# An antibody against a basic surface of SpoVG

Lysine and arginine make an awkward surface to bind. Their charged tips favor water unless a partner offers something comparable, while their long, flexible stems can pack like hydrocarbon. This was the problem posed by a SpoVG family septation protein from Pygmaiobacter massiliensis, where the site combined a basic helical face with a short loop flanked by basic strand residues.

The target sequence: MNFKVLEFQRLNTKGTCKALATVQFEGCLLVEGIKLLKLPSGYRLSMPTRKAADCYHEIVKITAPEVSKSLRRTLIEEYEEKGEHHAARPI

The starting antibody Fv: VH: EVQLVQSGAEVKKPGESLKISCKASGYTFTDYYIGWVRQMPGKGLEWMGIIDPEDSVTRYSPSFQGQVTISADKSISTAYLQWSSLKASDTAMYYCARFDPKAIALDYWGQGTLVTVSS VL: DIQMTQSPSSLSASVGDRVTITCQASQDVGDFLNWYQQKPGKAPKLLIYDADDLQTGVPSRFSGSGSGTDFTLTISSLQPEDIATYYCQQTQSDDNFTFGQGTKVEIK

Predicted structure:
Amino acid sequence: MNFKVLEFQRLNTKGTCKALATVQFEGCLLVEGIKLLKLPSGYRLSMPTRKAADCYHEIVKITAPEVSKSLRRTLIEEYEEKGEHHAARPI
Amino acid sequence: EVQLVQSGAEVKKPGESLKISCKASGYTFTDYYIGWVRQMPGKGLEWMGIIDPEDSVTRYSPSFQGQVTISADKSISTAYLQWSSLKASDTAMYYCARFDPKAIALDYWGQGTLVTVSS
Amino acid sequence: DIQMTQSPSSLSASVGDRVTITCQASQDVGDFLNWYQQKPGKAPKLLIYDADDLQTGVPSRFSGSGSGTDFTLTISSLQPEDIATYYCQQTQSDDNFTFGQGTKVEIK
């Protein structure tokens, strides 16, 4: 399964949500708003949600555990020592 | 080298309080969580709960919520498990273990603390 | 609560045998499954995390497979030092990282 992290934004380090990502799957499907969470249960992914009644439901699900595992590891790596993209930007 | 050294065996009577310790060394204490696992004599492993030493946020297994207190003192790299009133059914081996929030696993374990509660 | 059921509860095998231990979760746990080894009188030791990733320092004769609800620990060639009880553990839940009941492995 091919995916590419197109955007990565570090967030408030006080809260559980540590980053937001935009990920392209198979060169043709773009998913925005993927979250990296640091919970008491460890690092977890949260997919984009929709609010329905007083709860949130994931509207995107990765059903192949190997893809989910690989994406989680990729986002953890980008968050840590390599977590901020310092792409050269001409000013 | 990563080490978790637990306090020594305890022999107690029902109704007494107890606080056992788990001293960590060889790594940055606040970068990992500490989990606690019970093993009753001749039985399997039971998950008790976990603490993030950085902010003391704690999560208990439903079976142990309200039964024990998990705490940590990050200034001395030590986690604690405590009972306010022991029961005979608390007789068990108690392990602390380092929880890696990236691997989501208990990667290093203490040697265990045997707690015996009998009249 | 997610219940973890291991099979068999115990087994006896010869040195060099291929040993297979299974673990079944009552709900889908994805790849959030670990395997631990506990030798008699010792603390547990992590063997496998994320269902199939080998912990550093663990011999390559150990391997894990499966996802979702059905998982397998395999010892490709049983050694005398592999006498132990093996536990699976799920970490999918937020607050209750339940263990299987254990599988005791002995040498014939």

Every structure and every verdict on binding here came from prediction, and none was checked by experiment. Numbering runs sequentially along each chain, not by an antibody convention. Antibody residues carry VH or VL, and the rest belong to the target.

In the starting model, VL CDR2 faced the helical residues Lys69, Arg72 and Arg73. VH CDR1 and CDR2 met the loop around Pro40, while VH CDR3 reached between loop and helix. Each mutant was compared with the parent, meaning the best design up to that point.

## The tip of VH CDR3 and the Pro40 loop

The first mutant put tyrosine in place of VH Lys102 and leucine in place of VL Phe97, both in CDR3 loops, and the modelled interaction became much weaker. The lysine had lain against Tyr43 and Ile76, formed a salt bridge with Glu80, and hydrogen-bonded through its backbone to Arg72. The phenylalanine had rested on Ser41. No reliable pose emerged. Losing the charge was a plausible cause, though the smaller leucine could have contributed.

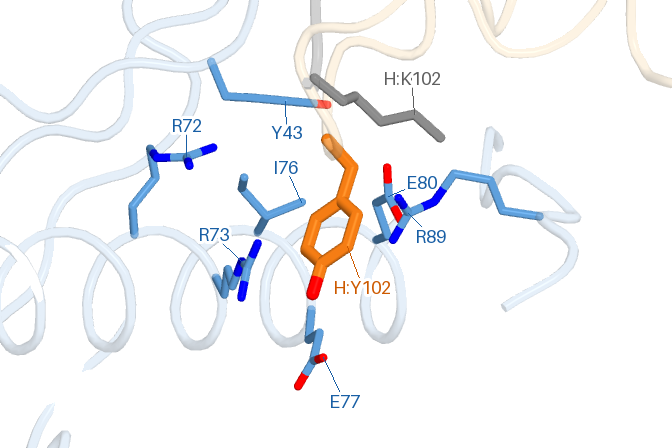
Tyrosine in place of VH Lys102 near Tyr43, Ile76 and Glu80, with old side chains gray, new ones orange and target residues blue in all close-ups. Dashes in these pictures mark polar contacts in a single prediction; the text follows the consensus of the predictions, so the two can differ.

Tyrosine in place of VH Arg59, with leucine in place of VL Asp53, weakened the modelled interaction. In VH CDR2, tyrosine packed on Pro40 as arginine had. In VL CDR2, leucine touched Arg73 but could not reproduce the aspartate's salt bridges to Lys69 and Arg73, which seemed the likelier cost.

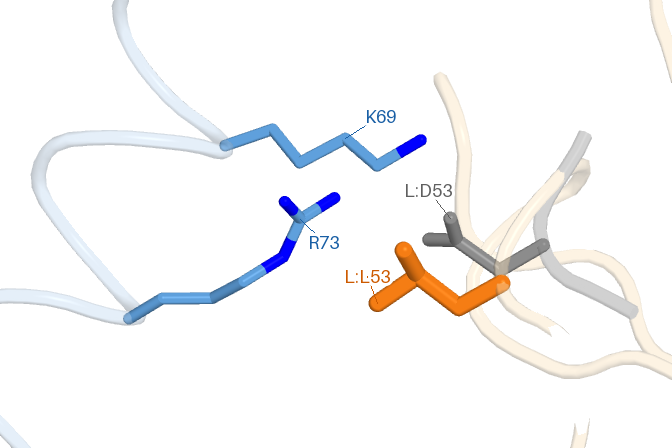
Leucine in place of VL Asp53, beside Lys69 and Arg73.

Next came phenylalanine in place of VH Val57 in CDR2 and glutamate in place of VL Phe32 in CDR1, and the modelled interaction was again weaker. Both original residues had only grazed the target. The new ring packed on Pro40, and the glutamate paired with Arg44. However, VH Arg59 lost Pro40, VL Ser67 lost Pro65, and VL Gln92 lost its backbone hydrogen bond to Arg44. The new contacts apparently came at the expense of existing ones.

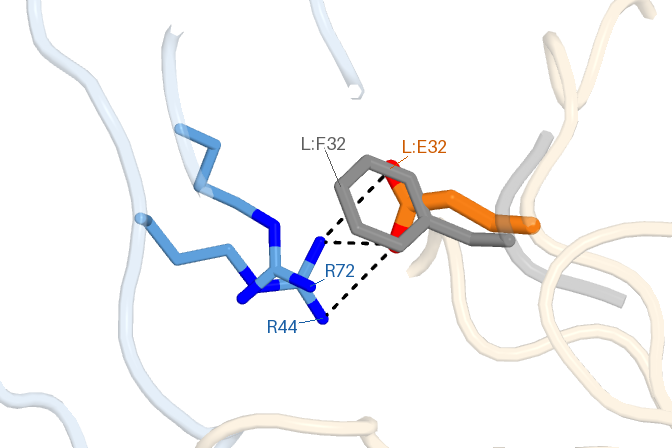
Glutamate in place of VL Phe32, with Arg44 and Arg72.

With aspartate in place of VH Val57 and tryptophan in place of VH Pro101, the modelled interaction weakened sharply. The CDR3 proline had packed on Lys38 and shared a main-chain hydrogen bond with Tyr43. The mutant could not be placed with confidence. Tryptophan may have disturbed the loop shape that proline restrained, or the aspartate may have sat poorly beside nonpolar Pro40.

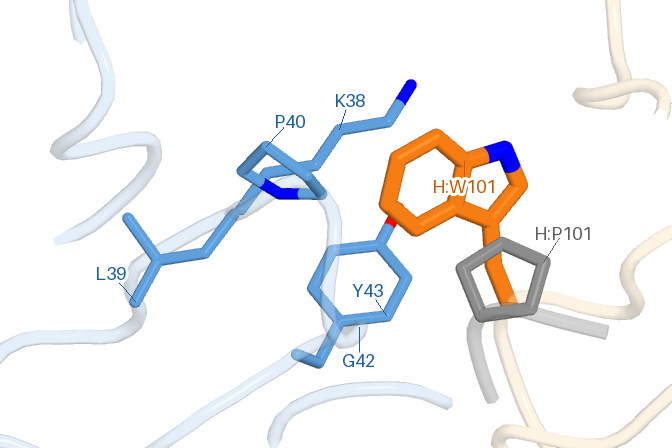
Tryptophan in place of VH Pro101, near Lys38, Pro40 and Tyr43.

Tyrosine in place of VH Arg59 returned, now with tyrosine in place of VL Gly30, and gave a far weaker modelled interaction. The CDR1 glycine had just brushed Pro65. This mutant had no dependable pose, whereas VH Tyr59 had previously managed to pack on Pro40. Suspicion therefore fell on replacing the glycine, perhaps for lack of room or backbone freedom.

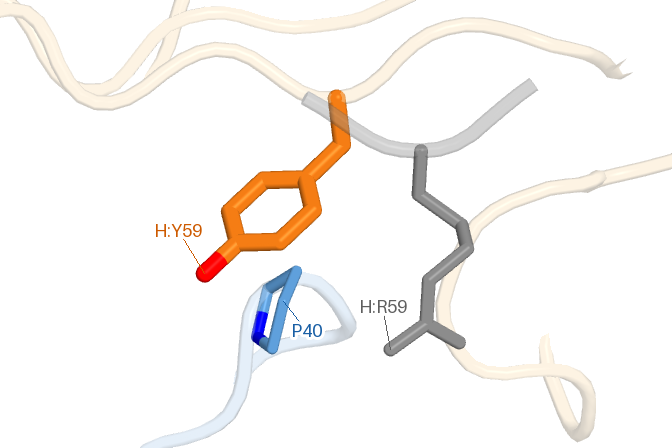
Tyrosine in place of VH Arg59, next to Pro40.

## The helical face and the Arg44 strand

Histidine in place of VL Asp53, on its own, made the modelled interaction weaker. It packed against Arg73 and hydrogen-bonded to it, but the salt bridges disappeared, as did the contact of VL Ser67 with Pro65. Histidine is mostly neutral at physiological pH, so this result, like the leucine before it, suggested that the position needed negative charge.

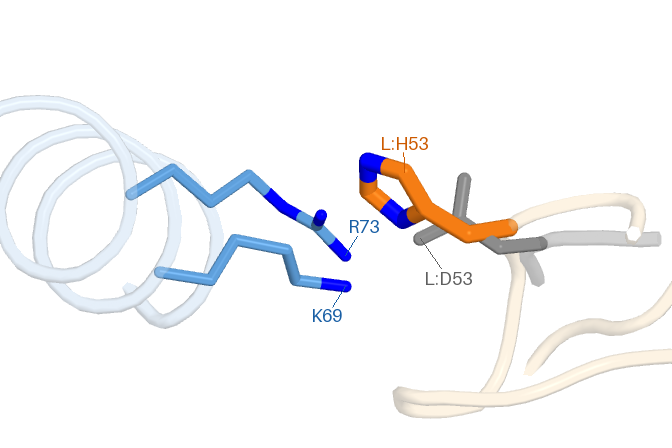
Histidine in place of VL Asp53, facing Lys69 and Arg73.

A conservative CDR3 pair, valine in place of VH Ile104 and threonine in place of VL Ser93, also weakened the modelled interaction. Isoleucine had packed on Arg44, which the shorter valine only skimmed. Threonine remained as peripheral as serine. VL Asp94 gained a hydrogen bond to Ser41, but that seemingly did not make up for the looser packing.

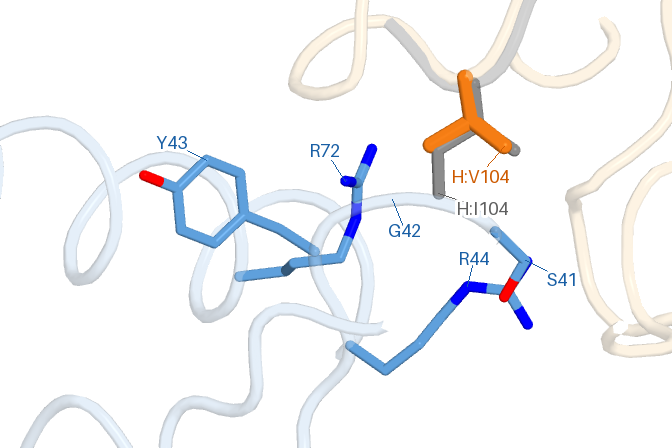
Valine in place of VH Ile104, among Ser41, Arg44 and Arg72.

The modelled interaction was much weaker with isoleucine in place of VL Gly30 and tyrosine in place of VL Asp50. This CDR2 aspartate had bridged to Arg72 and Arg73, packed on Lys69 and hydrogen-bonded to it through the backbone. No credible pose remained. Removing such a central acid could explain that, but so could again replacing the glycine.

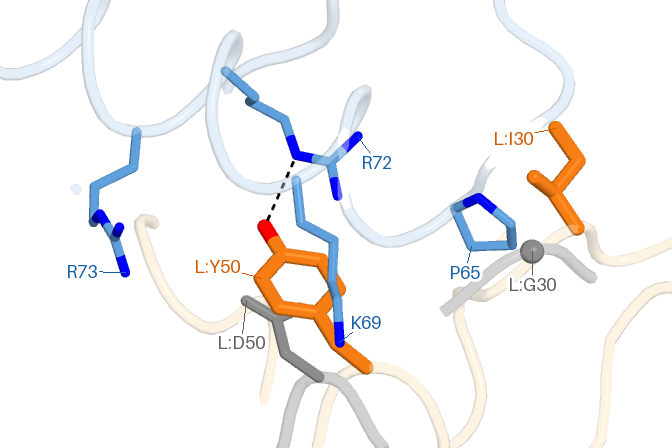
Tyrosine in place of VL Asp50 and isoleucine in place of VL Gly30, with Pro65, Lys69, Arg72 and Arg73.

Arginine in place of VH Lys102, together with glutamate in place of VL Asp94, strengthened the modelled interaction, and this mutant became the parent. Arginine kept all of lysine's contacts, including the salt bridge to Glu80, while the glutamate in VL CDR3 lay loosely near Leu39 and Ser41. The broad guanidinium group may have fitted better, but the contacts neither explained the gain nor assigned it to either mutation.

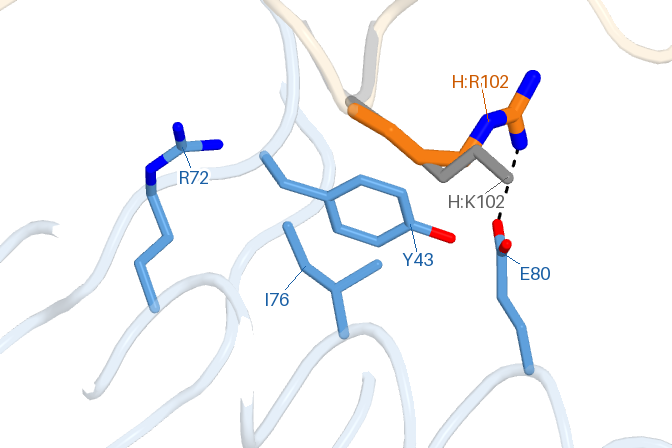
Arginine in place of VH Lys102, with Tyr43, Arg72, Ile76 and Glu80.

Threonine in place of VL Tyr49, a framework residue adjoining CDR2, left the modelled interaction weaker. Tyrosine had touched Arg73 only lightly, and threonine made no lasting contact. So small a loss hardly accounted for the result, and the ring may have been supporting the neighboring loops.

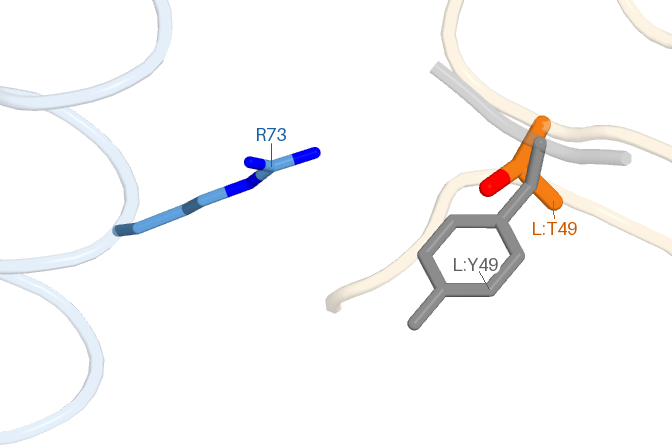
Threonine in place of VL Tyr49, near Arg73.

When the only mutation was leucine in place of VH Ile104, the modelled interaction grew stronger, and the mutation was carried forward. Packing moved from Arg44 to Gly42 and Arg72. VH Val57 settled onto Pro40 and VL Phe32 onto Arg72, although VL Asp50 gave up its salt bridge to Arg72. Leucine is an isomer of isoleucine that branches one carbon farther out, so shape presumably made the difference.

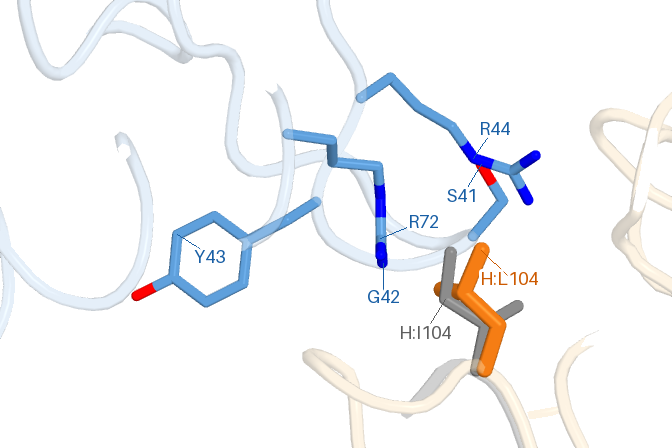
Leucine in place of VH Ile104, with Gly42, Arg44 and Arg72.

Serine in place of VL Asp31 in CDR1 and tyrosine in place of VL Gln92 in CDR3 gave a stronger modelled interaction, and both passed into the parent. By then the aspartate merely skirted Pro65, Glu66 and Lys69, whereas serine packed on Lys69. Tyrosine preserved the backbone hydrogen bond to Arg44. Removing an acid near Glu66 may have eased repulsion, though neither mutation was tested alone.

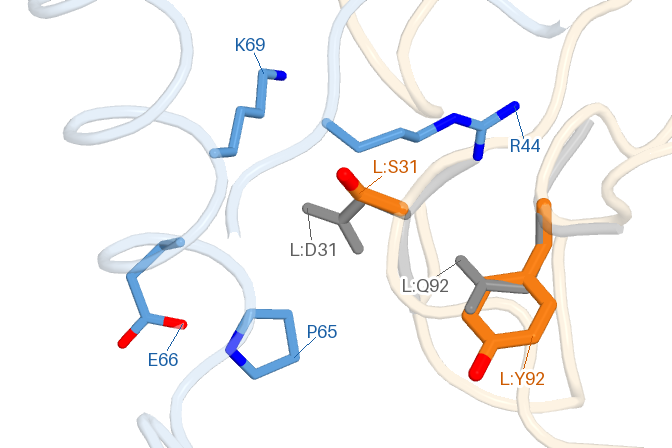
Serine in place of VL Asp31 and tyrosine in place of VL Gln92, with Arg44, Pro65, Glu66 and Lys69.

## Glu80 and the two sides of the loop

Glutamine in place of VH Arg102 made the modelled interaction far weaker. Arginine had stretched across Tyr43 and Ile76 to pair with Glu80, and with the shorter, neutral amide no trustworthy pose was found. Lysine and arginine had both supported a pose here, while glutamine and tyrosine had not, pointing to a need for a long, positively charged side chain.

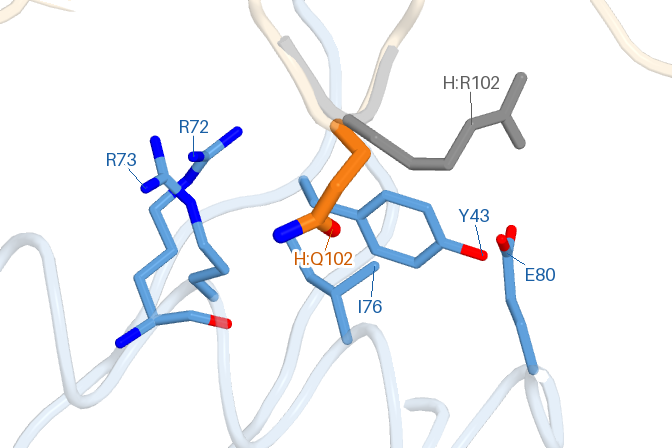
Glutamine in place of VH Arg102, overlaid on the parent's pose, with Tyr43, Ile76 and Glu80.

A weaker modelled interaction followed from tryptophan in place of VH Arg59 and tryptophan in place of VL Tyr92. The VH ring covered Ser41 as well as Pro40, and the VL backbone still bonded to Arg44. The contacts offered no explanation for the decline.

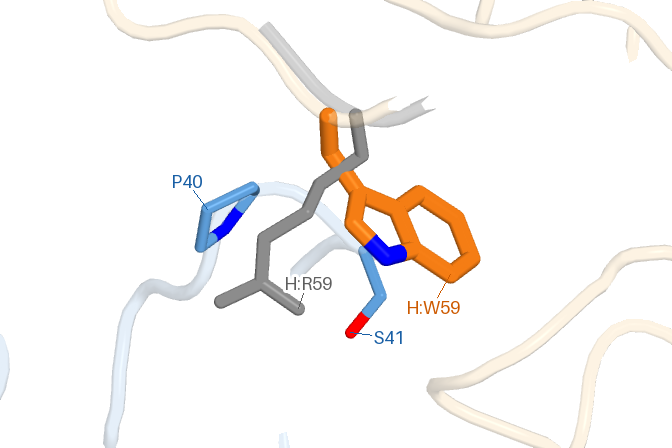
Tryptophan in place of VH Arg59, beside Pro40 and Ser41.

Leucine in place of VH Arg59, combined with lysine in place of VL Ser31, greatly weakened the modelled interaction. Leucine packed on Pro40 and Ser41, but the lysine lost serine's contact with Lys69 and found no steady substitute. The antibody shifted, and VH Phe99 left Ser41. Repulsion between the lysines was a reasonable, though unisolated, explanation.

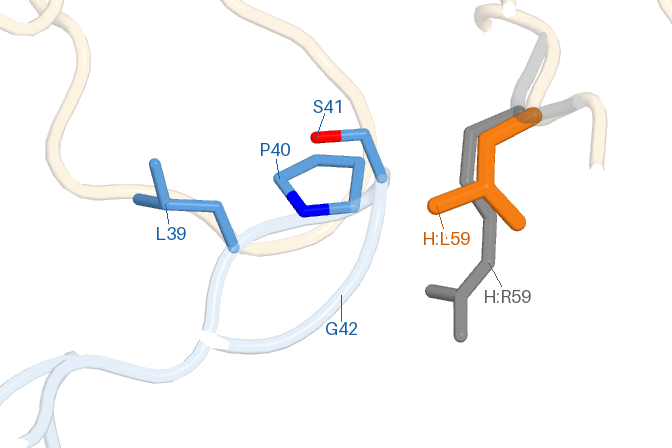
Leucine in place of VH Arg59, near Pro40 and Ser41, with the parent overlaid on the mutant's pose.

With glutamine in place of VH Leu104, the modelled interaction became much weaker. Glutamine still packed on Gly42 and added hydrogen bonds to Arg44 and the Ser41 backbone, and VL Asp50 regained Arg72. But leucine's packing on Arg72 was gone, and VH Val57 left Pro40. Burying an amide means stripping away its water, a cost the new bonds probably failed to repay.

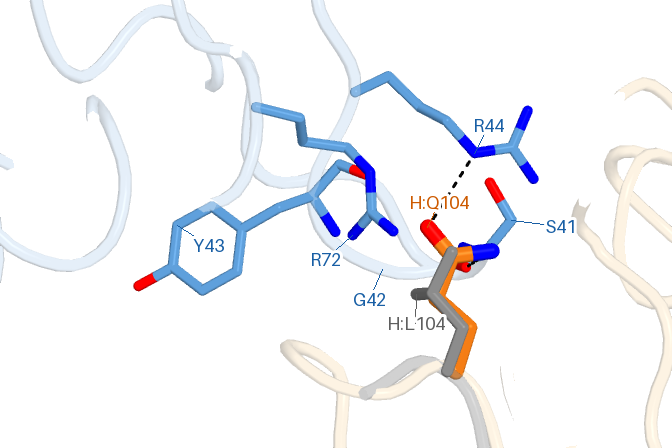
Glutamine in place of VH Leu104, with Ser41, Gly42, Arg44 and Arg72.

Phenylalanine in place of VH Tyr33 and isoleucine in place of VH Leu104 weakened the modelled interaction. The CDR1 ring still lay on Lys38 and Pro40, but without its hydroxyl it lost the hydrogen bond to the Leu39 backbone. Isoleucine traded Gly42 for Arg44, undoing the neighboring adjustments that leucine had brought. Since isoleucine had already fared less well than leucine, the hydroxyl's own worth remained uncertain.

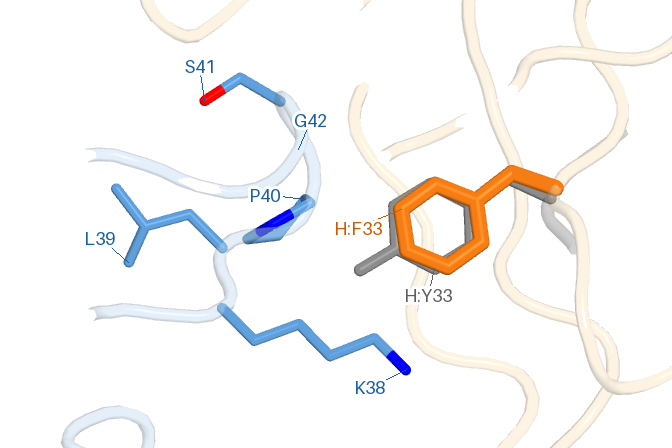
Phenylalanine in place of VH Tyr33, with Lys38, Leu39 and Pro40.

## The interface as a whole

The best design carried VH Arg102 and Leu104 with VL Ser31, Tyr92 and Glu94. Its pose was confidently predicted, and its modelled interaction was far stronger than that of the starting antibody.

Its sequence: VH: EVQLVQSGAEVKKPGESLKISCKASGYTFTDYYIGWVRQMPGKGLEWMGIIDPEDSVTRYSPSFQGQVTISADKSISTAYLQWSSLKASDTAMYYCARFDPRALALDYWGQGTLVTVSS VL: DIQMTQSPSSLSASVGDRVTITCQASQDVGSFLNWYQQKPGKAPKLLIYDADDLQTGVPSRFSGSGSGTDFTLTISSLQPEDIATYYCQQTYSEDNFTFGQGTKVEIK

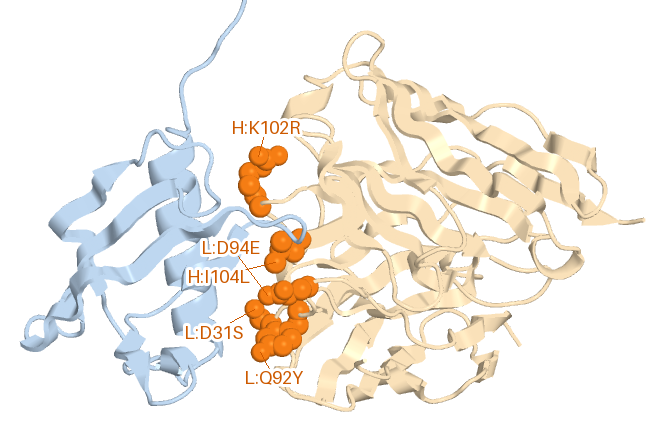
The final complex, with the target pale blue, the antibody pale orange, and side chains that differ from the start as orange spheres.

The predictions favored a long cation at VH 102, reaching over Tyr43 and Ile76 to Glu80, and a nonpolar side chain at VH 104, best of all leucine, against Gly42 and Arg72. Opposite Lys69 and Arg73 they favored keeping the aspartates at VL 50, 52 and 53, with the most direct evidence at 53. A small neutral residue suited VL 31, and tyrosine suited VL 49. The best model also held the loop and its strands through VH Tyr33, the main chain of VH Pro101, and the backbones of VL Thr91 and Tyr92.

The clearest things to avoid were neutralizing VH 102 or VL 53 and putting a polar amide at VH 104. Paired mutations also cautioned against bulk at VL Gly30 or VH Pro101, positive charge at VL 31, and replacing VH Arg59. On this surface the predictions preferred matched charges and a close nonpolar fit over hydrogen bonds gained at their expense.